A tryptophan on a surface loop stands out at the site we are looking at, with a run of isoleucines and several charged side chains for company. It belongs to our target, a probable bacterial molybdenum cofactor guanylyltransferase.

Here is the target: MRVSLQSLSRANNPSPQPSPLQEGERRNSCCKLTAVLLAGGESRRMGRDKATIIIRGKPLWEHQLEKLRTLEPEQLFVSARIDPSWRPGDVHFVADTAPSRGPLSGLAASIGRTTTSHLLALAVDMPWMSKTYLEFLCAQIESGCGVVPKIGDRAEPLAAIYPREANGDFRNVLTGADFSLQPLVRRLVDTEKLREISVTEEEQKLFWNVNELSDLTAL

And here is the starting binder, a helical miniprotein of 89 residues: MSQIQRAFQERYRGYSEEQARRPIRKYVEELKEDNNLDLSDSEIDEITSALYNYFTSDEDNTSPLERFDFGGLSVDDVIIAIAIYLLSN

Every structure and binding effect we discuss is a model's prediction, not an experimental finding. At the start, the binder's helix 4 lies across the target's Ile53, Ile55, Trp128 and Val210, helix 1 rests on Trp208, and helix 2 reaches Ile54. Each design mutates the best one so far, which we call the template.

## Design 1: along helix 4

With the starting binder as the baseline, D77L/S88D raises predicted affinity. The binder's Asp77 forms a salt bridge with the target's Lys50; leucine gives that up and packs against Lys50, Ile53 and Val210, a largely nonpolar patch that plausibly suits it better. Asp88 only grazes the target. The pose shifts, bringing the binder's Leu31 onto Ile53 and its Asn35 into hydrogen bonds with Arg48 and the Ile54 backbone. We cannot separate the mutations, and both enter the template.

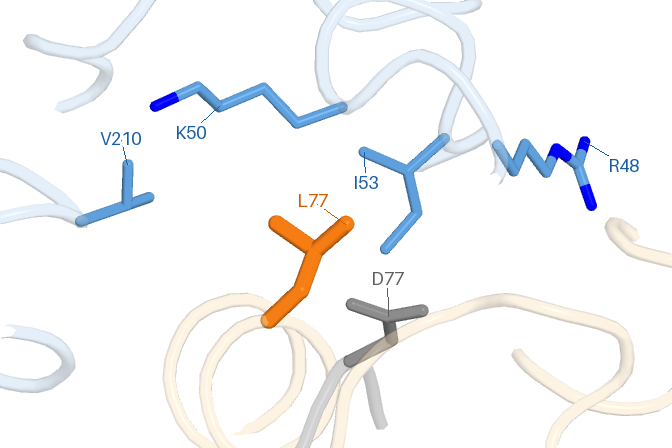
D77L with Arg48, Lys50, Ile53 and Val210, showing the old side chain in gray, the new in orange and target residues in blue. Each close-up shows one of several predicted models, with close polar atoms joined by dashes; the text follows the consensus of the predictions, so the two can differ.

## Design 2: helices 2 and 4

Scoring D34E/N35F/L77F/D88S suggests much poorer binding. The model cannot place this binder reliably, so we have no new contacts to read. Phenylalanine cannot make the side-chain hydrogen bonds of the binder's Asn35, and may be too bulky at 77, but either explanation is a guess.

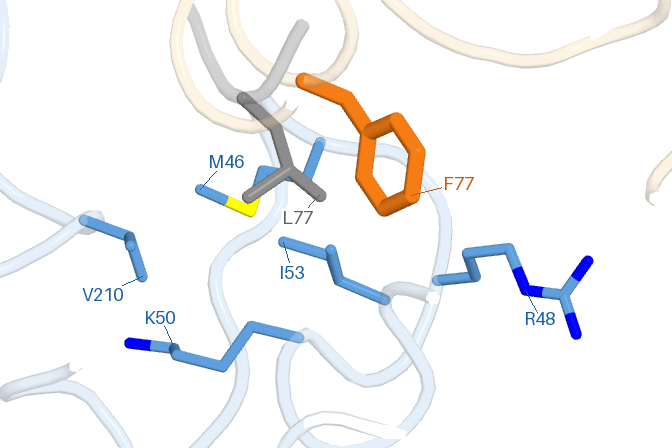
L77F with the target's Met46, Arg48, Lys50, Ile53 and Val210.

## Design 3: two methionines

For this binder, L31M/A81M is predicted to hinder binding severely. The binder's residue 31 leaves the target's Ile53, while Met81 reaches both Ile53 and Ile55, where alanine meets only Ile55. The pose shifts and the binder's Asn35 comes off Ile54, perhaps because the longer side chain at 81 crowds this stretch.

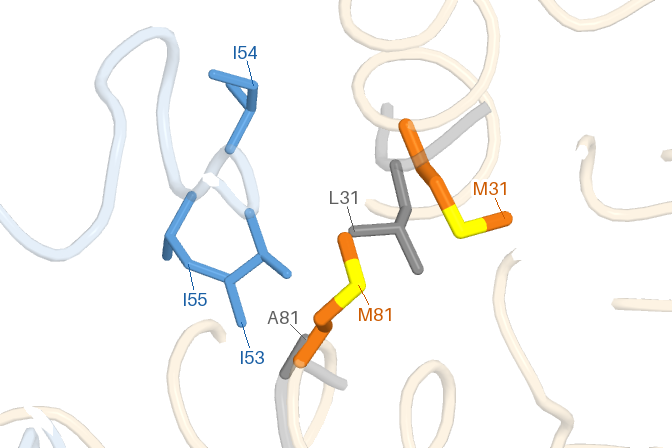
A81M and L31M with the target's Ile53, Ile54 and Ile55.

## Design 4: both ends of the chain

The Q3Y/I79M/I84L/N89Q variant's modeled grip is far looser than before. In the template, Gln3 and Asn89 hydrogen-bond to the target's Trp208 and Arg56, Ile79 touches Leu213, and Ile84 nestles against Ile55, Pro127 and Trp128. No dependable pose emerges, so we cannot say which change matters.

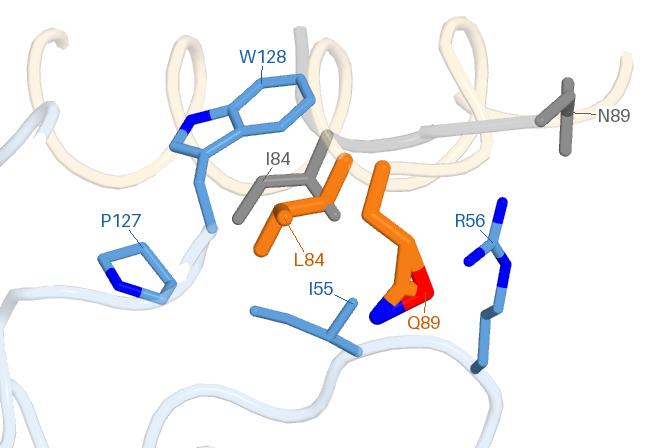
I84L and N89Q with the target's Ile55, Arg56, Pro127 and Trp128.

## Design 5: across three helices

Here we model Q3S/D34E/A81F/Y85M, and it appears to impair binding greatly. The binder's Ser3 and Glu34 add hydrogen bonds, to the target's Glu212 and Arg56 backbone respectively. But Met85 lacks tyrosine's hydrogen bonds to Arg56, and as Phe81 spreads over Ile53, Ile54 and Ile55, the binder's Leu31 loses Ile53. Crowding at 81 is again a suspect.

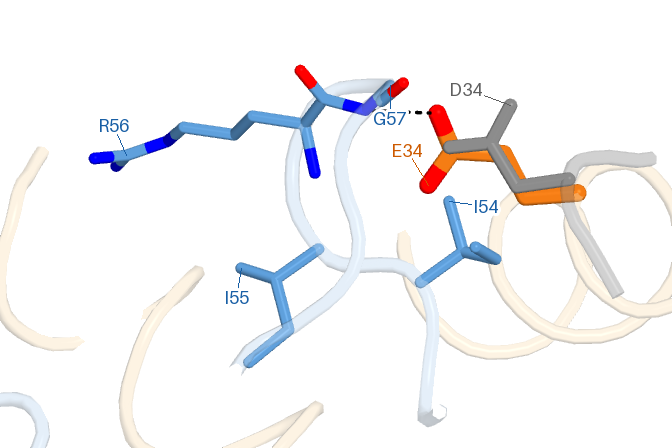
D34E with the target's Ile54, Ile55, Arg56 and Gly57.

## Design 6: helices 3 and 4

Against the template, Y54H/A81V sharply lowers predicted affinity. The binder's Tyr54 only brushes the target's Leu213, and histidine makes no lasting contact. Val81 reaches the target's Ile53, and once more the binder's Leu31 lets go of it. That recurrence suggests little room beyond alanine, although position 81 never changes alone.

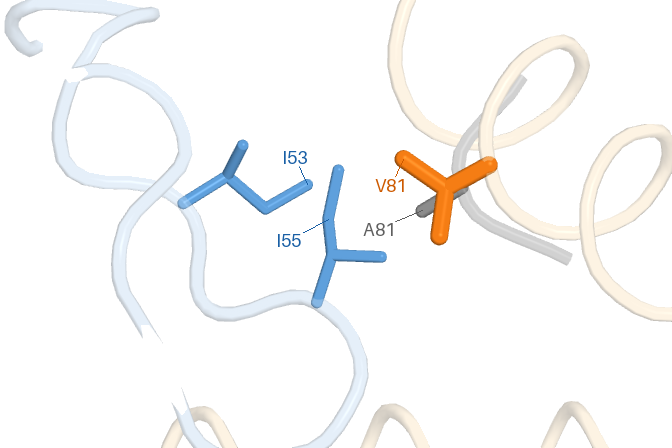
A81V with the target's Ile53 and Ile55.

## Design 7: positions 76 and 85

Scoring D76E/Y85A points to much weaker binding. The binder's Glu76 skims the target's Leu213, where aspartate sits snugly. Ala85 gives up tyrosine's packing on Ile55 and Arg56, along with its hydrogen bonds. The binder's Asp88 gains a salt bridge to Arg56, apparently too little compensation.

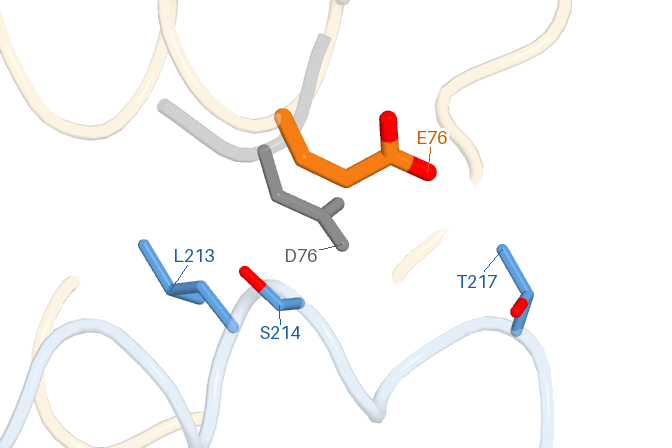
D76E with the target's Leu213, Ser214 and Thr217.

## Design 8: helix 2 and a loop

D34W/L73V is expected to hinder binding badly. The binder's Trp34 lies against the target's Ile54 and Gly57 without aspartate's hydrogen bond to the Gly57 backbone. Val73 keeps Arg48 but falls short of Ile53. The pose shifts, and either added bulk or shortened reach could be responsible.

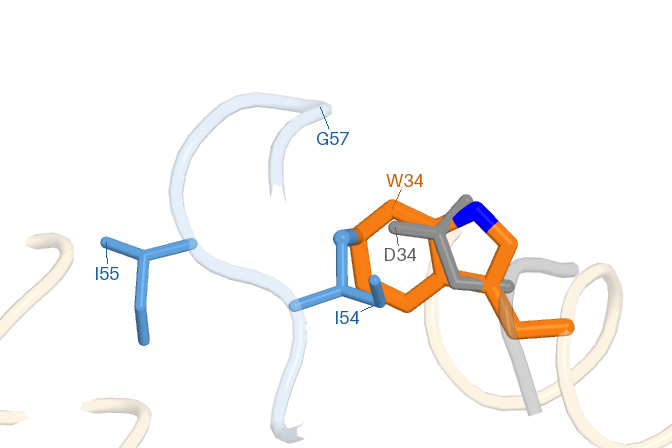
D34W with the target's Ile54, Ile55 and Gly57, the old binder overlaid on the new pose.

## Design 9: positions 76 and 83

The D76E/A83G variant's predicted hold is much looser than the template's. This time the binder's Glu76 stays on the target's Leu213. Gly83, however, lacks the methyl group that meets Trp128, and the binder's Ile80 loses that ring too. Glycine also tends to destabilize helices, which may contribute.

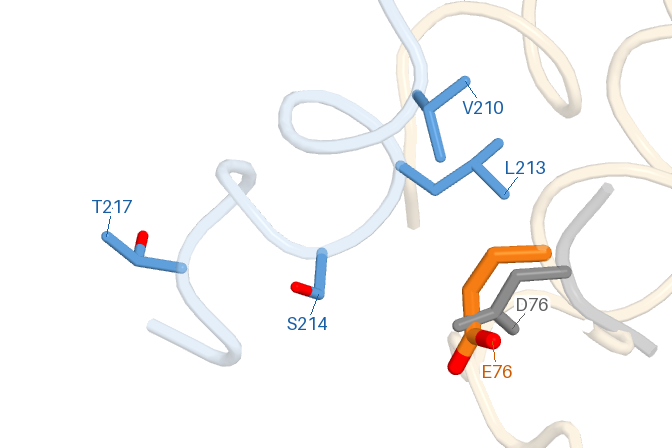
D76E with the target's Val210, Leu213, Ser214 and Thr217.

## Design 10: the loop and helix 4

This time we model G72A/L77A/I80T/D88N, which appears to impair binding heavily. The binder's Ala77 leaves the target's Lys50 and Val210 and scarcely reaches Ile53. Thr80 keeps Val210 but loses Trp128 and Leu213, while positions 72 and 88 have only glancing contacts to lose. Thinner nonpolar packing is a plausible cause.

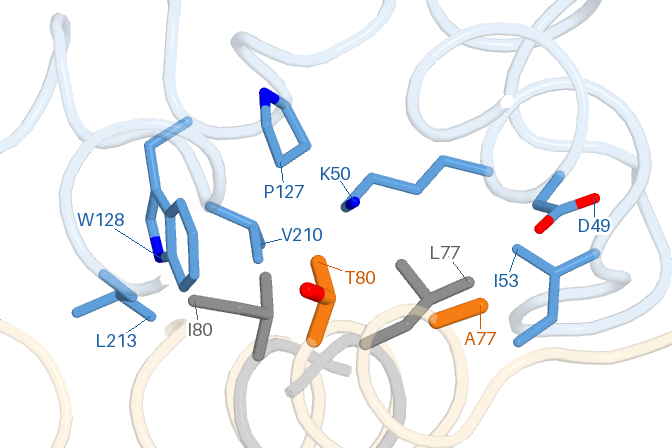
I80T and L77A with the target's Asp49, Lys50, Ile53, Pro127, Trp128, Val210 and Leu213.

## Design 11: position 83

Relative to the template, A83V lowers computed affinity steeply. Valine still meets the target's Trp128, but the binder's Ile4 loses Trp208, and its Ile79 and Ile80 lose Leu213. The branched side chain may prop the helix away. With the glycine variant also faring badly, alanine looks the best fit.

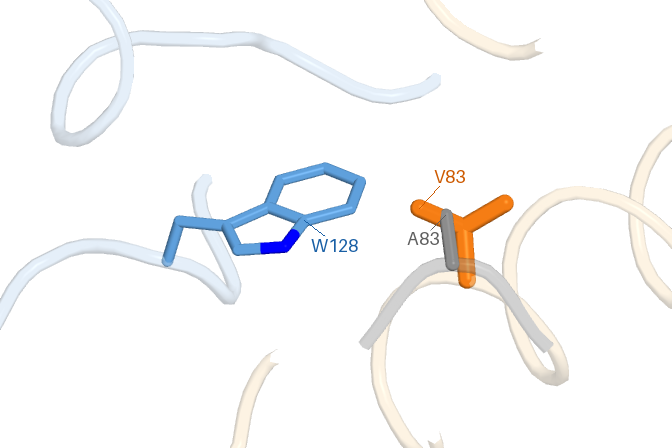
A83V with the target's Trp128.

## Design 12: helices 1 and 4

Scoring Q3K/I4M/I80W/I84V suggests far poorer binding. The binder's Lys3 lacks glutamine's hydrogen bond to the target's Trp208, Met4 adds Trp128 and Leu213, and Val84 keeps isoleucine's partners. Trp80 leaves Trp128 and Leu213 and pushes toward Leu60, Asp125, Pro127 and Asn209. Putting that large ring against polar groups may be costly.

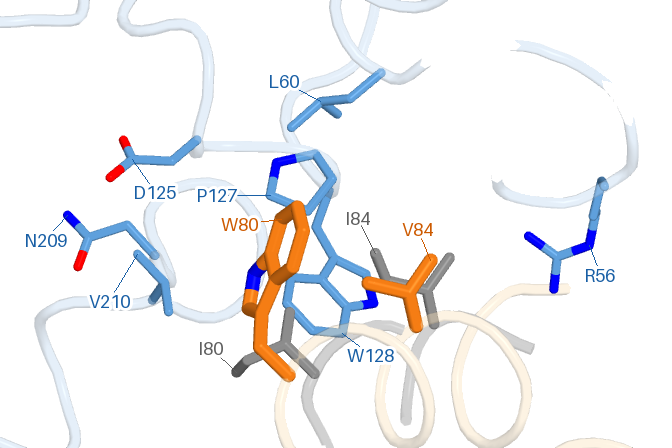
I80W and I84V with the target's Arg56, Leu60, Asp125, Pro127, Trp128, Asn209 and Val210.

## Design 13: position 73

For this binder, L73Y helps predicted binding. Leucine only packs against the target's Arg48 and Ile53. Tyrosine keeps that, adds Thr52, and hydrogen-bonds to Arg48, Thr52 and the backbone of Thr52 and Ile53. The binder's Gly71 and Gly72 also bond to Arg48 through their backbone, while its Asn35 releases that arginine. A ring with a polar tip seems well matched here, and L73Y joins the template.

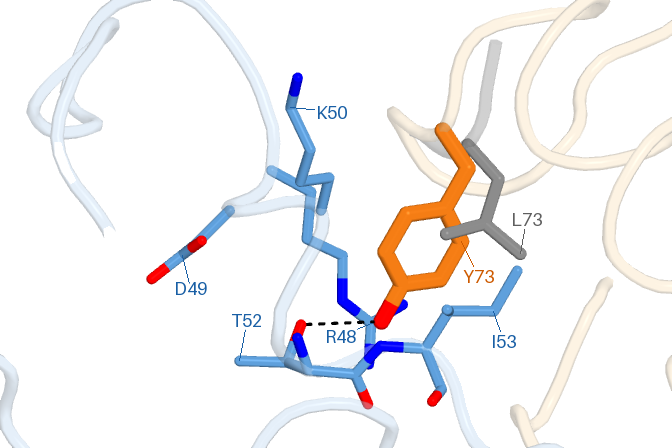
L73Y with the target's Arg48, Asp49, Lys50, Thr52 and Ile53.

## Design 14: position 77

The L77V variant's modeled grip is looser than before. The binder's Val77 retains the target's Lys50 and Ile53 but misses Val210. This lone mutation suggests that leucine's length matters for spanning the patch, so leucine stays.

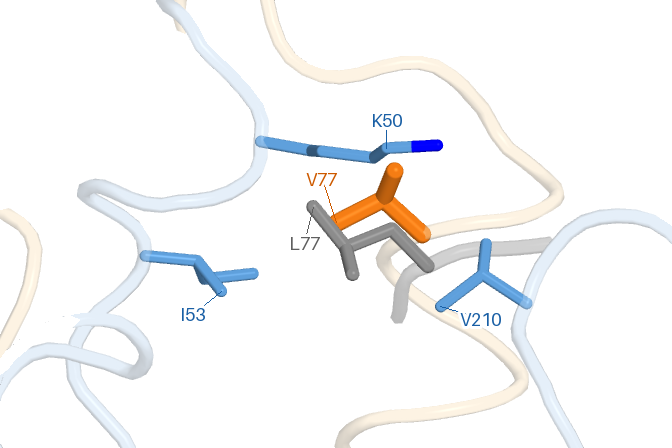
L77V with the target's Lys50, Ile53 and Val210.

## Design 15: helix 2, loops and helix 4

Next we model N35M/D60N/Y73T/L77V, and it appears to weaken binding drastically. The binder's Met35 and Thr73 lose steady contact, abandoning the hydrogen bonds to the target's Arg48, Thr52, Ile53 and Ile54. Val77 holds only Ile53, and the pose shifts. The binder's Asn60 finds Thr217, seemingly a poor exchange.

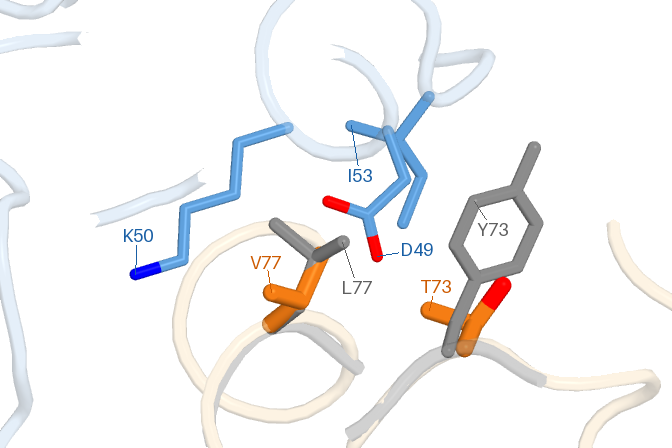
Y73T and L77V with the target's Asp49, Lys50 and Ile53, the old binder overlaid on the new pose.

## Design 16: helix 2 and the C-terminal region

With the template as the baseline, R21K/I80T/Y85R/N89D raises predicted affinity. The binder's Lys21 and Asp89 make no stable target contact, and Thr80 keeps Val210 but loses Trp128. Arg85 gives up tyrosine's hydrogen bonds and lies against the target's Arg56 despite their like charges. The binder's Asp88 gains a salt bridge to Arg56, but so it does in design 7, and the contacts don't really explain the gain. All four mutations enter the template, and I80T now looks a less likely culprit in design 10.

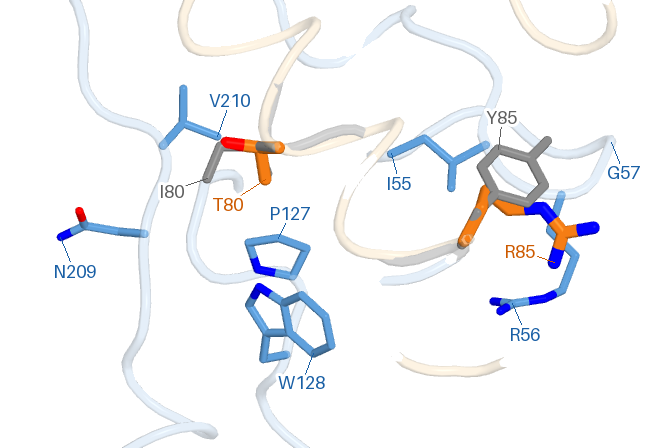
I80T and Y85R with the target's Ile55, Arg56, Gly57, Pro127, Trp128, Asn209 and Val210.

## Design 17: position 34

Scoring D34L suggests essentially unchanged binding. The binder's Leu34 touches the target's Ile54, as aspartate does, and adds Gly57. This spot seems to accept either a charged or a nonpolar side chain of modest size, and the template keeps aspartate.

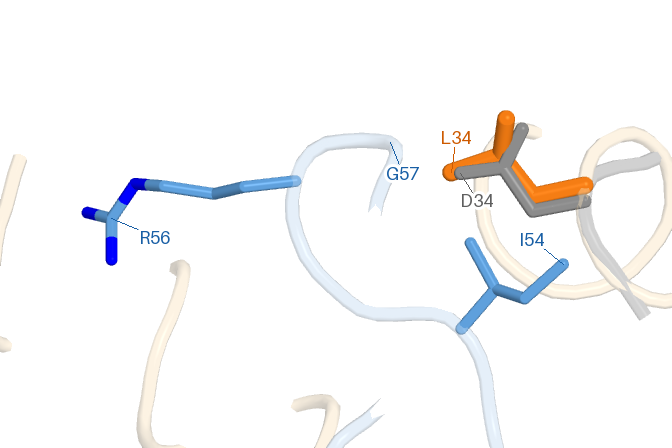
D34L with the target's Ile54, Arg56 and Gly57.

## Design 18: an arginine and three nonpolar residues

Q3R/L39F/Y73L/R85L is predicted to hinder binding. The binder's Arg3 stays on the target's Trp208, Phe39 makes no steady contact, and Leu85 removes the like-charge pairing with Arg56 while adding Ile55. Leu73 surrenders tyrosine's hydrogen bonds, the likeliest cause given design 13.

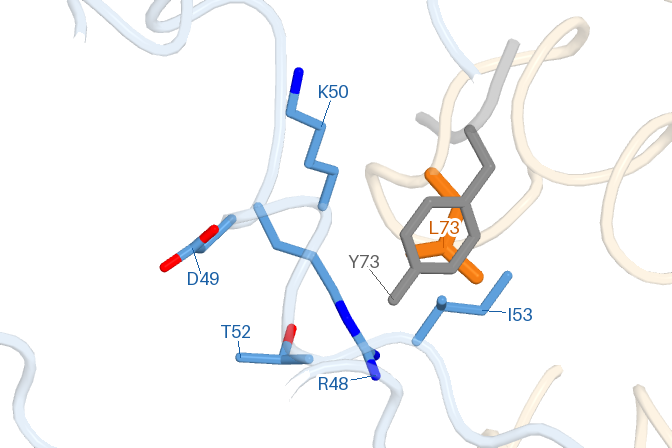
Y73L with the target's Arg48, Asp49, Lys50, Thr52 and Ile53.

## What this target wants

The best overall is design 16, carrying R21K/L73Y/D77L/I80T/Y85R/S88D/N89D. Its interface is confidently modeled, and its predicted binding is far better than the starting binder's.

Here is its sequence: MSQIQRAFQERYRGYSEEQAKRPIRKYVEELKEDNNLDLSDSEIDEITSALYNYFTSDEDNTSPLERFDFGGYSVDLVITAIAIRLLDD

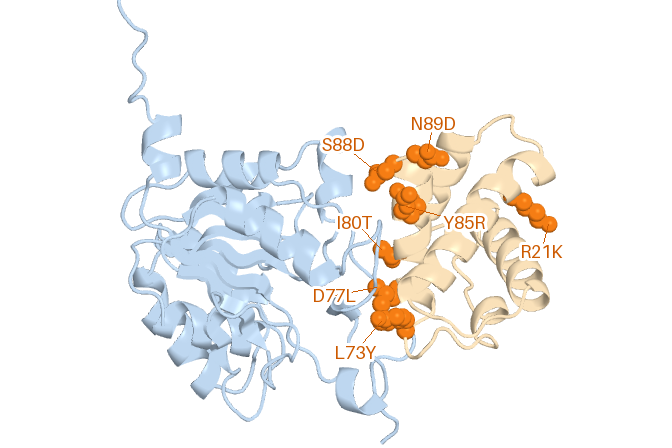
The final complex, with the target in pale blue, the binder in pale orange and side chains that differ from the start as orange spheres.

The predictions favor tyrosine at binder position 73, packing and hydrogen-bonding along the target's Arg48, Thr52 and Ile53, and leucine at 77, spanning Lys50, Ile53 and Val210. They also favor alanine at 83, by Trp128. These three preferences have support from single mutations.

More tentatively, they favor a small residue at binder position 81 against the target's Ile55, and keeping Ile84 against Ile55, Pro127 and Trp128. The binder's Leu31 covers Ile53, its Asn35 bonds to the Ile54 backbone, and its helix 1 rests on Trp208. Threonine is accepted at 80, and Arg85 and Asp88 meet the target's Arg56, though their separate contributions are unknown.

The things to avoid, on these predictions, are shortening binder residues 73 or 77, enlarging 81 or 83, and assuming that an extra contact or salt bridge means a better design.